The target is large ribosomal subunit protein bL21c from Guillardia theta.

Target sequence: MKYAIIEASGKQFWVEPGRFYDFNSLNVEPGDKIALTRVLLINDNGNITVGKPCLDNVKVEATVLGHLRGQKVTVYKMQPKKKTRKKQGHRTNLTRLLIDNIIN

Starting nanobody, numbered sequentially along the chain: ELQLVESGGGLVQAGGSLTVSCAASGRTFDIVIWGWSRQAPGKERELVAGIHGGVSKLYADTVKGRFTISRDNAKNTLYLQMNSLKPEDTAMYYCAAVLLVGETTGKEYWGQGTQVTVSG

Computed backbone of the complex, before any changes:
Amino acid sequence: MKYAIIEASGKQFWVEPGRFYDFNSLNVEPGDKIALTRVLLINDNGNITVGKPCLDNVKVEATVLGHLRGQKVTVYKMQPKKKTRKKQGHRTNLTRLLIDNIIN
Amino acid sequence: ELQLVESGGGLVQAGGSLTVSCAASGRTFDIVIWGWSRQAPGKERELVAGIHGGVSKLYADTVKGRFTISRDNAKNTLYLQMNSLKPEDTAMYYCAAVLLVGETTGKEYWGQGTQVTVSG
């Protein structure tokens, strides 16, 4: 198998070439080609390299497929001066990336 | 050497639940990734779920919200709880682990697989 573990926006992703994944929103346009460079581990058909924490000279190439909205979540906030609890609803904006290649 | 043995596969109805297990024996320390892949007939093997660094649980989008991975360190056993099963989940399920064998070098170990068949 060929895969990588990458880190983006404080999350880890276990990615394979030819599959798409939804990341926190990026300032990019559909069709753009981008590189993900925070690569923690690569498996290249049994040739496994582990980063400390990130690998040097490695990138994961991706194509932007588009943007979408994520699942709604509930957020609680404390307002110190008023000593009240405030409830907010949020929807996370996401960017769908097709993983094209893992370049080692 | 690390050895991995899967169990718990079988036939289950669509919408049902099943737990598969992977027992590790031998050298079970320094596991960097411990997880599950699957291969359906006529398809390539795909990642399902894994634990990275002992704490980070990672899921394929096709199983998120339905499958839960966990490990029991006392038993050296990895579990995959599969809920809301679909016919598309029918596959041979393989356990795999990557051991750190050098400062930046990993070695991969595979089990023999356990069959999961979802009818309906």

All structures and binding outcomes here are computed predictions, not measurements.

## Candidate 1: T104W

Carrying T104W in CDR3, the binder is predicted to attach far less firmly than the starting design, which is the initial baseline. Binder T104 forms a backbone-to-backbone hydrogen bond with target V50 and rests against target K52. With tryptophan there, the binder cannot be placed reliably on the target, so no new contacts are available to explain the loss.

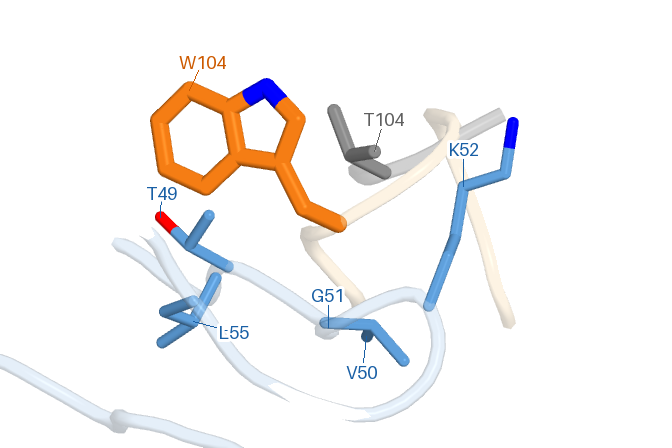
T104W overlaid on the earlier pose near target V50, G51 and K52, with the old side chain gray, the new one orange and target residues blue. In every panel, a dashed line is a polar contact in that particular model; the text goes by what most predictions agree on, which may be fewer bonds.

## Candidate 2: T104E/T105N

The T104E/T105N variant is expected to show much stronger binding than the baseline. In CDR3, E104 keeps the backbone bond to target V50 and the contact with target K52, although binder E103 stops packing against that lysine. Binder T105 only grazes target I48, and N105 grazes target I48 and V50. Extra negative charge near the lysine may help, but this comparison cannot separate the replacements. Both enter the baseline.

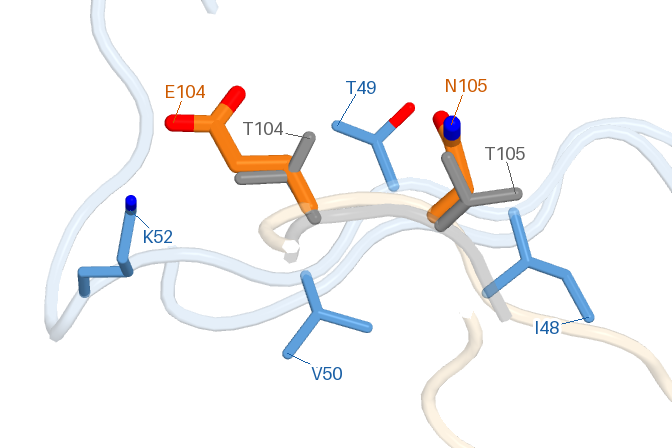
T104E/T105N beside target I48, T49, V50 and K52.

## Candidate 3: L100W

For L100W in CDR3, predicted affinity declines sharply from the baseline. The leucine lies against target V50, and the tryptophan reaches target K52 as well. Some packing appears elsewhere, but the salt bridge from binder E103 to target K52 disappears, as does the packing of binder E46 and W110 against target R19 and M1, respectively. The larger ring may disturb more useful interactions than it adds.

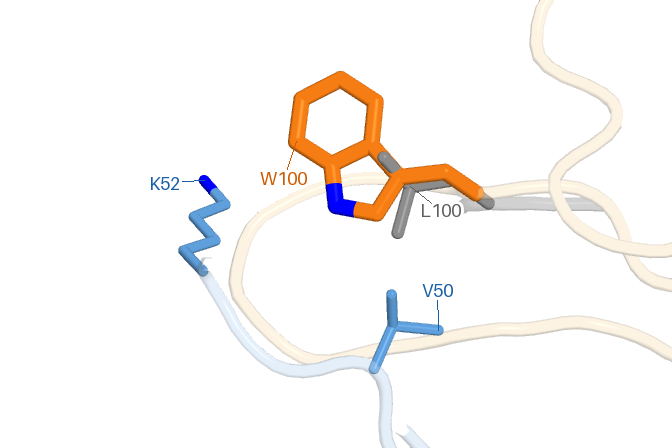
L100W with target V50 and K52.

## Candidate 4: G50A

With G50A in CDR2, the binder forms a modelled interaction far weaker than that of the baseline. The glycine scarcely reaches target W14, whereas alanine sits against it. Binder L58 gains contact with target I5, but binder I33 loses target W14 and binder E46 loses its salt bridge to target R19. Glycine probably leaves room for the target's indole ring, so that even a methyl group alters how the binder settles.

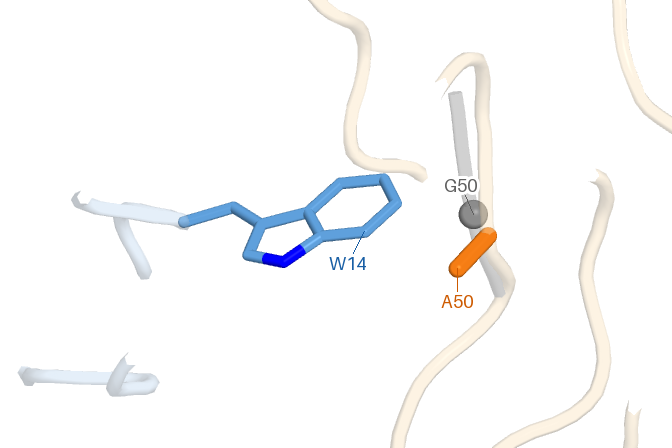
G50A next to target W14.

## Candidate 5: I33W/E103Q

Grafting I33W/E103Q onto the baseline greatly loosens its predicted grip. In CDR1, I33 meets a hydrophobic patch of target Y3, I5, W14 and L41, while E103 in CDR3 forms the salt bridge to target K52. The variant yields no dependable binding geometry. Crowding of the patch and loss of the charge are both plausible causes, and neither is isolated here.

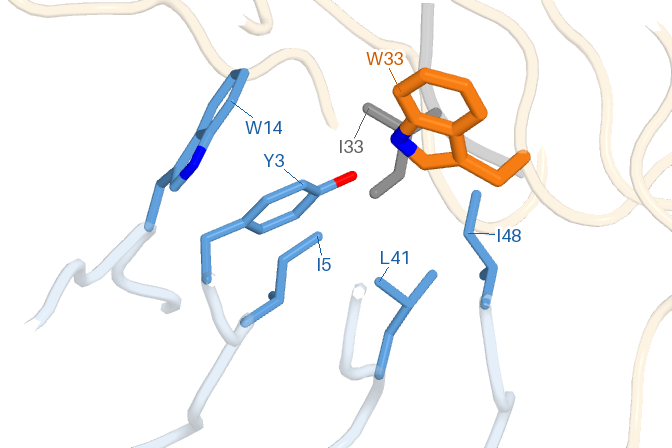
I33W among target Y3, I5, W14, L41 and I48.

## Candidate 6: S56T

All told, the S56T variant is predicted to bind more strongly than the baseline. The serine, in CDR2, makes only glancing contact with target Q12, whereas threonine packs against it. Threonine keeps the hydroxyl and adds a methyl group, which probably fills a little space beside the glutamine. Binder E46 loses its packing against target R19, evidently a tolerable cost. S56T joins the baseline.

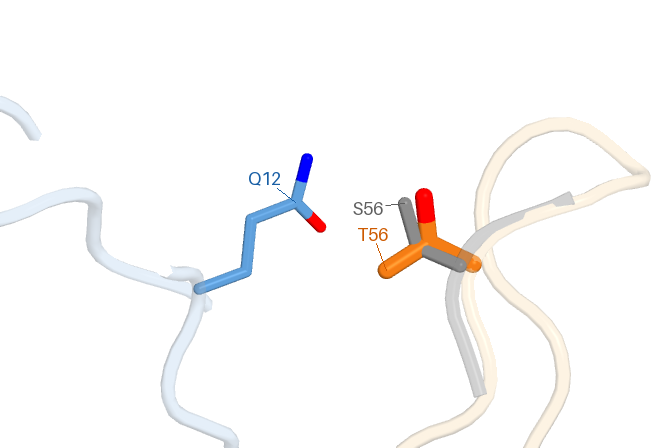
S56T beside target Q12.

## Candidate 7: G106A/E108Q

Carrying G106A/E108Q in CDR3, the binder is expected to attach much less firmly. In the baseline, binder G106 pairs its backbone with that of target I48, a strand residue, while binder E108 hydrogen-bonds to target N43 and leans on target I48. No trustworthy complex emerges for the variant. Glycine permits backbone angles that alanine disfavors, which may matter for strand pairing, but the change at 108 could also be responsible.

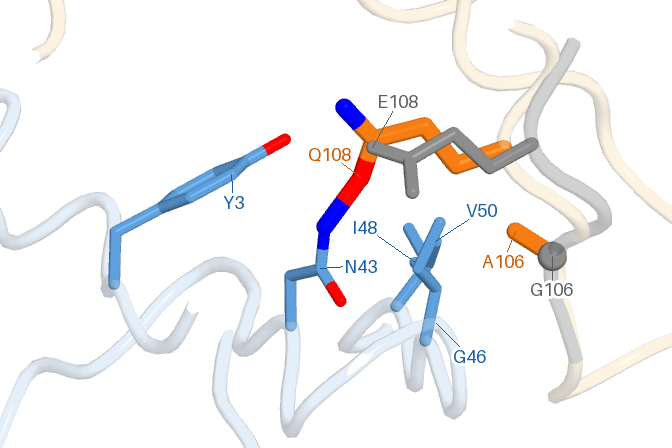
G106A/E108Q near target Y3, N43, G46, I48 and V50.

## Candidate 8: E104T

The E104T variant, which restores the starting residue, is predicted to show far weaker binding than the baseline. Either residue bonds to the backbone of target V50 and touches target K52, and binder E103 even regains its packing against the lysine. The contacts therefore do not explain the drop. Because binder N105 stays in place, however, this candidate isolates the value of E104. Attraction to the lysine's positive charge is a reasonable inference, although E104 forms no modelled salt bridge.

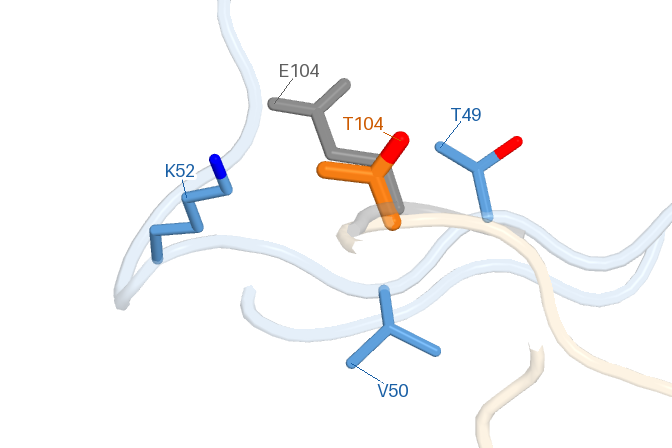
E104T with target T49, V50 and K52.

## Candidate 9: G53R

For G53R in CDR2, computed affinity improves on the baseline. The glycine has no consistent contact with the target, while arginine hydrogen-bonds to the backbone of target G51, in a loop. Its long side chain, tipped with hydrogen bond donors, seems to span the gap without displacing other contacts. G53R is carried forward, so the baseline now holds G53R/S56T/T104E/T105N.

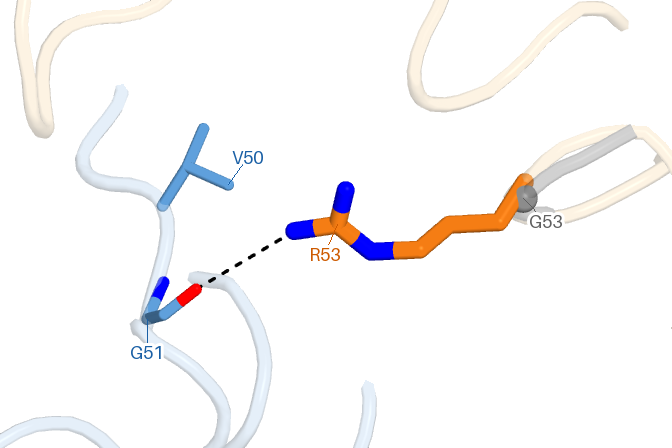
G53R near target V50 and G51.

## Candidate 10: H52F/G106A

With H52F/G106A, the binder's predicted interaction is much weaker than that of the baseline. In CDR2, H52 lies against target I5 and L40 and hydrogen-bonds to target Q12. Phenylalanine preserves the packing but lacks the ring nitrogens for that bond, and binder T56 switches from packing against target Q12 to hydrogen-bonding with it. In CDR3, A106 touches target I48 but loses the backbone bond that glycine makes. Each replacement gives up a hydrogen bond, so either could contribute.

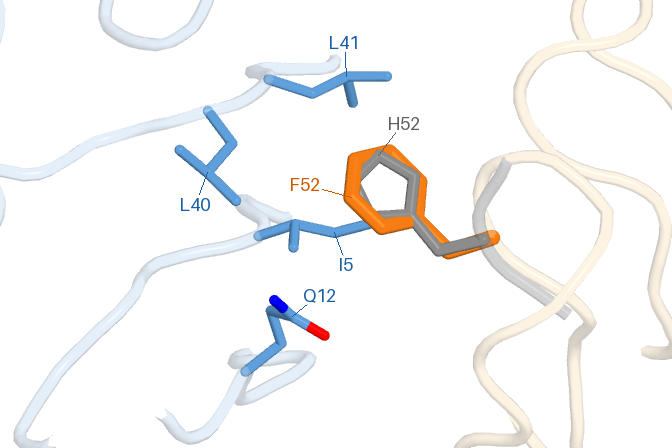
H52F among target I5, Q12, L40 and L41.

## Candidate 11: L100Y/N105I

Introducing L100Y/N105I into CDR3 severely loosens the baseline's modelled grip. Binder Y100 trades the leucine's contact with target V50 for packing and a hydrogen bond with target K52, and binder E103 loses its salt bridge to that lysine. Binder position 105 still only brushes target I48 and V50. The resemblance to L100W suggests that large aromatics at 100 compete with E103 for the lysine, though an effect of N105I cannot be excluded.

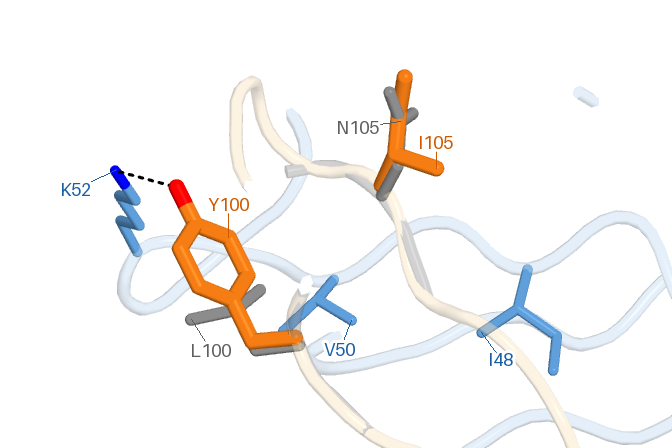
L100Y/N105I beside target I48, V50 and K52.

## Candidate 12: I33F

Overall, the I33F variant is computed to bind far more weakly than the baseline. In CDR1, phenylalanine retains the isoleucine's contacts with target I5 and W14 and adds target Y3. The losses fall on the binder's framework: S37 leaves target M1, E46 loses its salt bridge to target R19, and L47 loses its backbone hydrogen bond to target E16. A ring at 33 may shift the whole binder, gaining local contact at the expense of the wider fit.

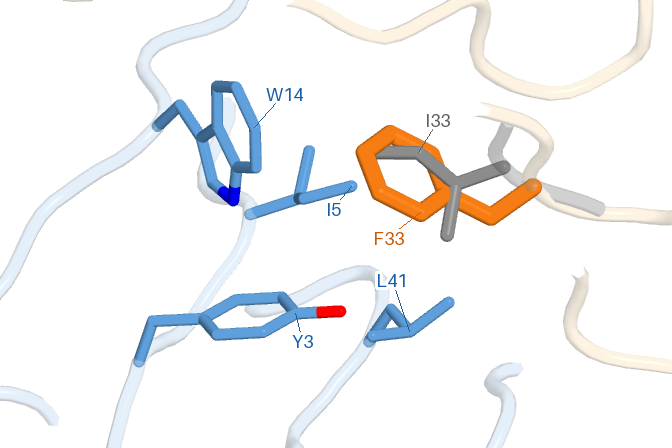
I33F with target Y3, I5, W14 and L41.

## Candidate 13: V98W

Carrying V98W in CDR3, the binder is predicted to hold the target far less firmly. The baseline's valine makes a compact hydrophobic contact with target I48. With tryptophan, the binder's position is too uncertain for contacts to be assigned. The simplest inference is that a space suited to valine cannot take an indole ring.

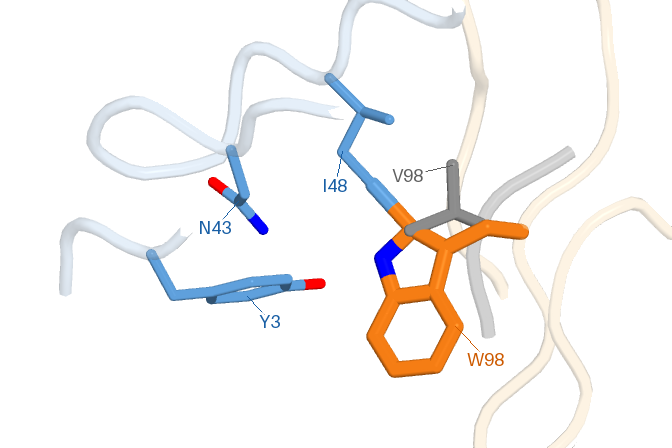
V98W near target Y3, N43 and I48.

## Candidate 14: E104Q

The E104Q variant is expected to show weaker binding than the baseline. Glutamine keeps this CDR3 position's backbone bond to target V50 and its contact with target K52. It also packs against target V50 and makes a further hydrogen bond to that residue's backbone. Since glutamine is nearly the same shape as glutamate but neutral, the decline suggests that the charge is worth more than these added contacts.

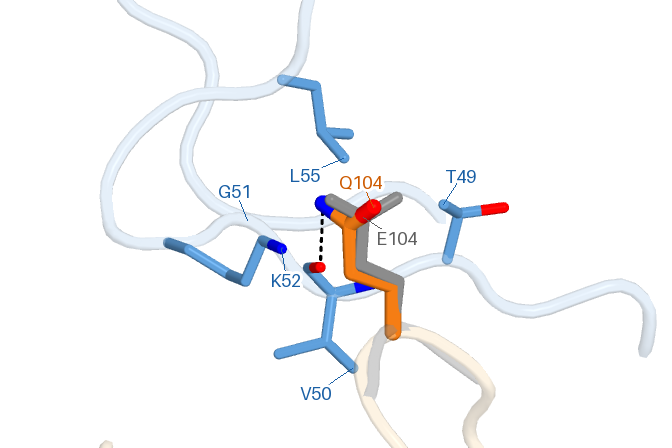
E104Q beside target T49, V50, G51, K52 and L55.

## Candidate 15: L58F

For L58F in CDR2, predicted affinity falls below the baseline. Leucine touches both Q12 and W14 on a target strand, whereas phenylalanine keeps only W14. Binder I33 gains target Y3 and L41, but binder L47 loses its backbone hydrogen bond to target E16. The flat ring may follow this surface less closely than leucine does.

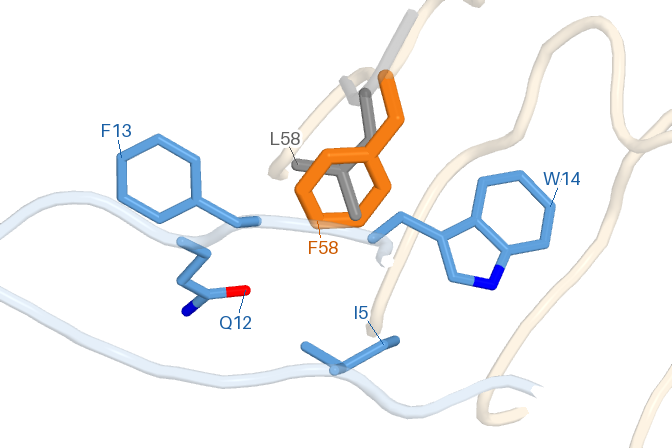
L58F with target I5, Q12, F13 and W14.

## Candidate 16: G50Y

With G50Y in CDR2, the binder forms a computed interaction far weaker than that of the baseline. Tyrosine turns the glycine's faint contact with target W14 into direct packing, and binder I33 gains target L41. In the binder's framework, however, S37 loses target M1, L47 loses target Y3, and the salt bridge from E46 to target R19 breaks. Both alanine and tyrosine cost that bridge, supporting the inference that position 50 has no room for a side chain.

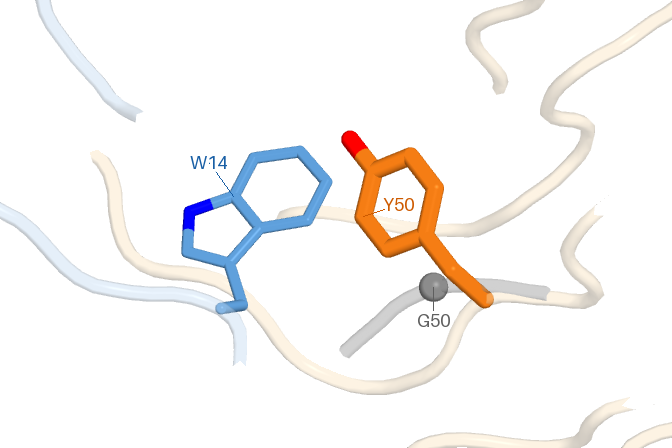
G50Y next to target W14.

## Candidate 17: H52Y/E104T

Grafting H52Y/E104T onto the baseline loosens its predicted grip. Binder Y52 still lies against target I5 and L40 but lacks the histidine's hydrogen bond to target Q12, and its CDR2 neighbor R53 loses the bond to target G51. Binder T104 makes the same contacts as the glutamate. Since E104T alone is unfavorable on an earlier baseline, the tyrosine's own effect remains unresolved.

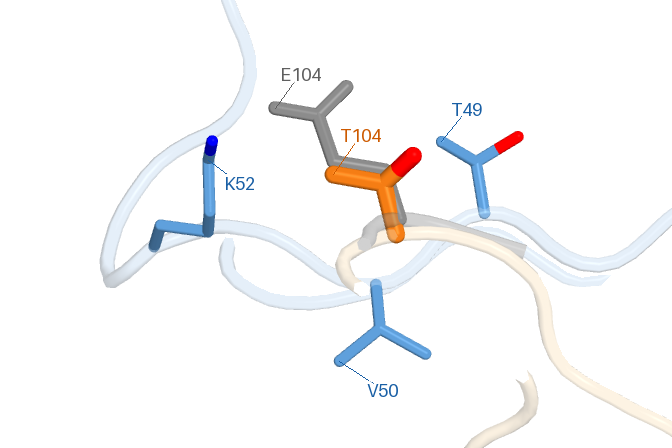
E104T beside target T49, V50 and K52.

## Candidate 18: L58I

On balance, the L58I variant is predicted to bind more weakly than the baseline. In CDR2, isoleucine keeps the leucine's contacts with target Q12 and W14 and adds target F13, while binder S37 loses target M1. The contacts offer little explanation. Because these side chains differ only in branching, the result suggests, as L58F does, that shape matters here as well as hydrophobicity.

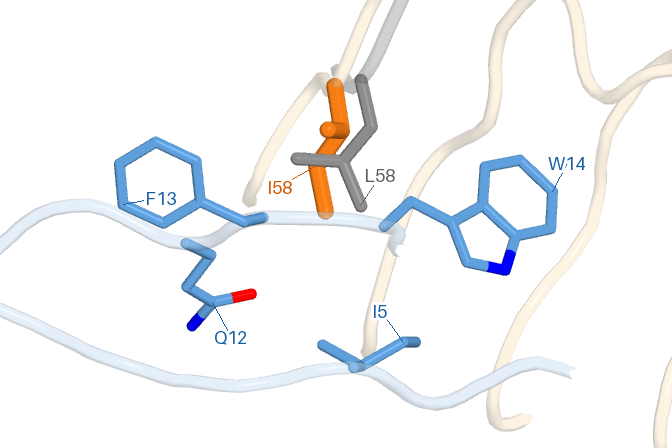
L58I with target I5, Q12, F13 and W14.

## Candidate 19: E104W

Carrying E104W in CDR3, the binder is expected to attach far less firmly than the baseline. Tryptophan preserves the backbone bond to target V50 and the contact with target K52, and it extends to target G51. Like threonine and glutamine, it lacks the negative charge, and extra surface apparently cannot make up for that.

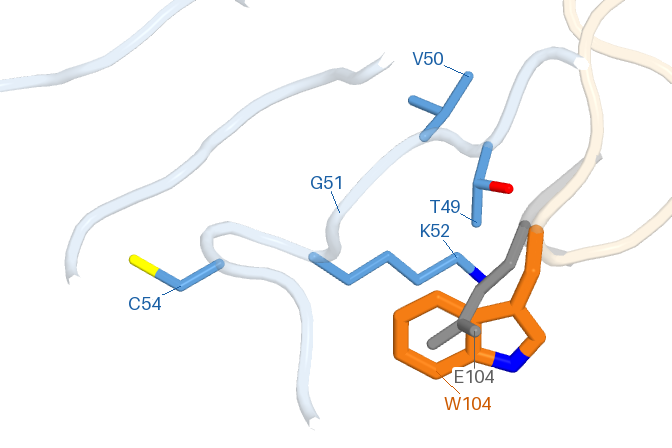
E104W near target T49, V50, G51, K52 and C54.

## The resulting design

The best design in the series is candidate 9, which carries G53R/S56T/T104E/T105N. It is predicted to bind far more strongly than the starting nanobody, and its interface is modelled with confidence.

Final sequence: ELQLVESGGGLVQAGGSLTVSCAASGRTFDIVIWGWSRQAPGKERELVAGIHRGVTKLYADTVKGRFTISRDNAKNTLYLQMNSLKPEDTAMYYCAAVLLVGEENGKEYWGQGTQVTVSG

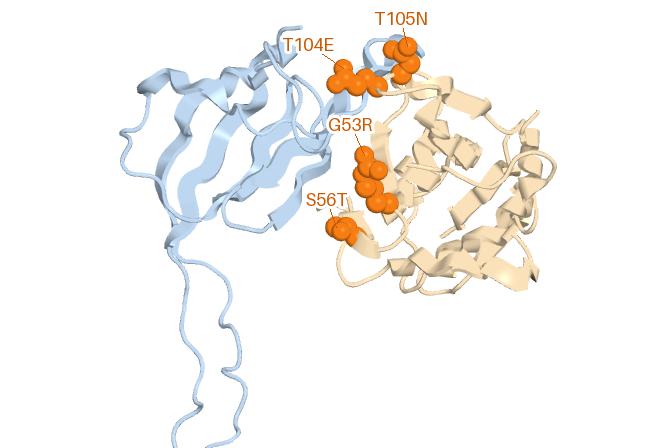
The whole final complex, with the target pale blue, the binder pale orange and the side chains that differ from the start as orange spheres.

## What the target wants from a binder

The predictions favor modestly sized aliphatic side chains against the target's strands: binder I33 on target I5 and W14, L58 on target Q12 and W14, V98 on target I48, and L100 on target V50. In CDR2, they favor glycine at 50 opposite target W14, arginine at 53 to reach the backbone of target G51, and threonine at 56 against target Q12. Binder H52 combines packing with a hydrogen bond and is reasonable to keep, although it is never varied alone.

In CDR3, positions 104 and 106 bond backbone to backbone with target V50 and I48, and E108 bonds to target N43. Negative charge appears to suit the surroundings of target K52, with the clearest evidence for binder E104 and a salt bridge from binder E103. The binder's framework also carries the interface, through the salt bridge from E46 to target R19, the contacts of L47 with target M1, Y3, W14 and E16, and those of S37, R45 and W110 with target M1.

The predictions disfavor aromatic rings at binder positions 33, 58, 98 and 100, isoleucine at 58, added bulk at 50 and neutral residues at 104. Alanine at 106 is also suspect, though it appears only in pairs. A new contact should be weighed against the whole interface, because local gains here often accompany losses elsewhere and weaker predicted binding.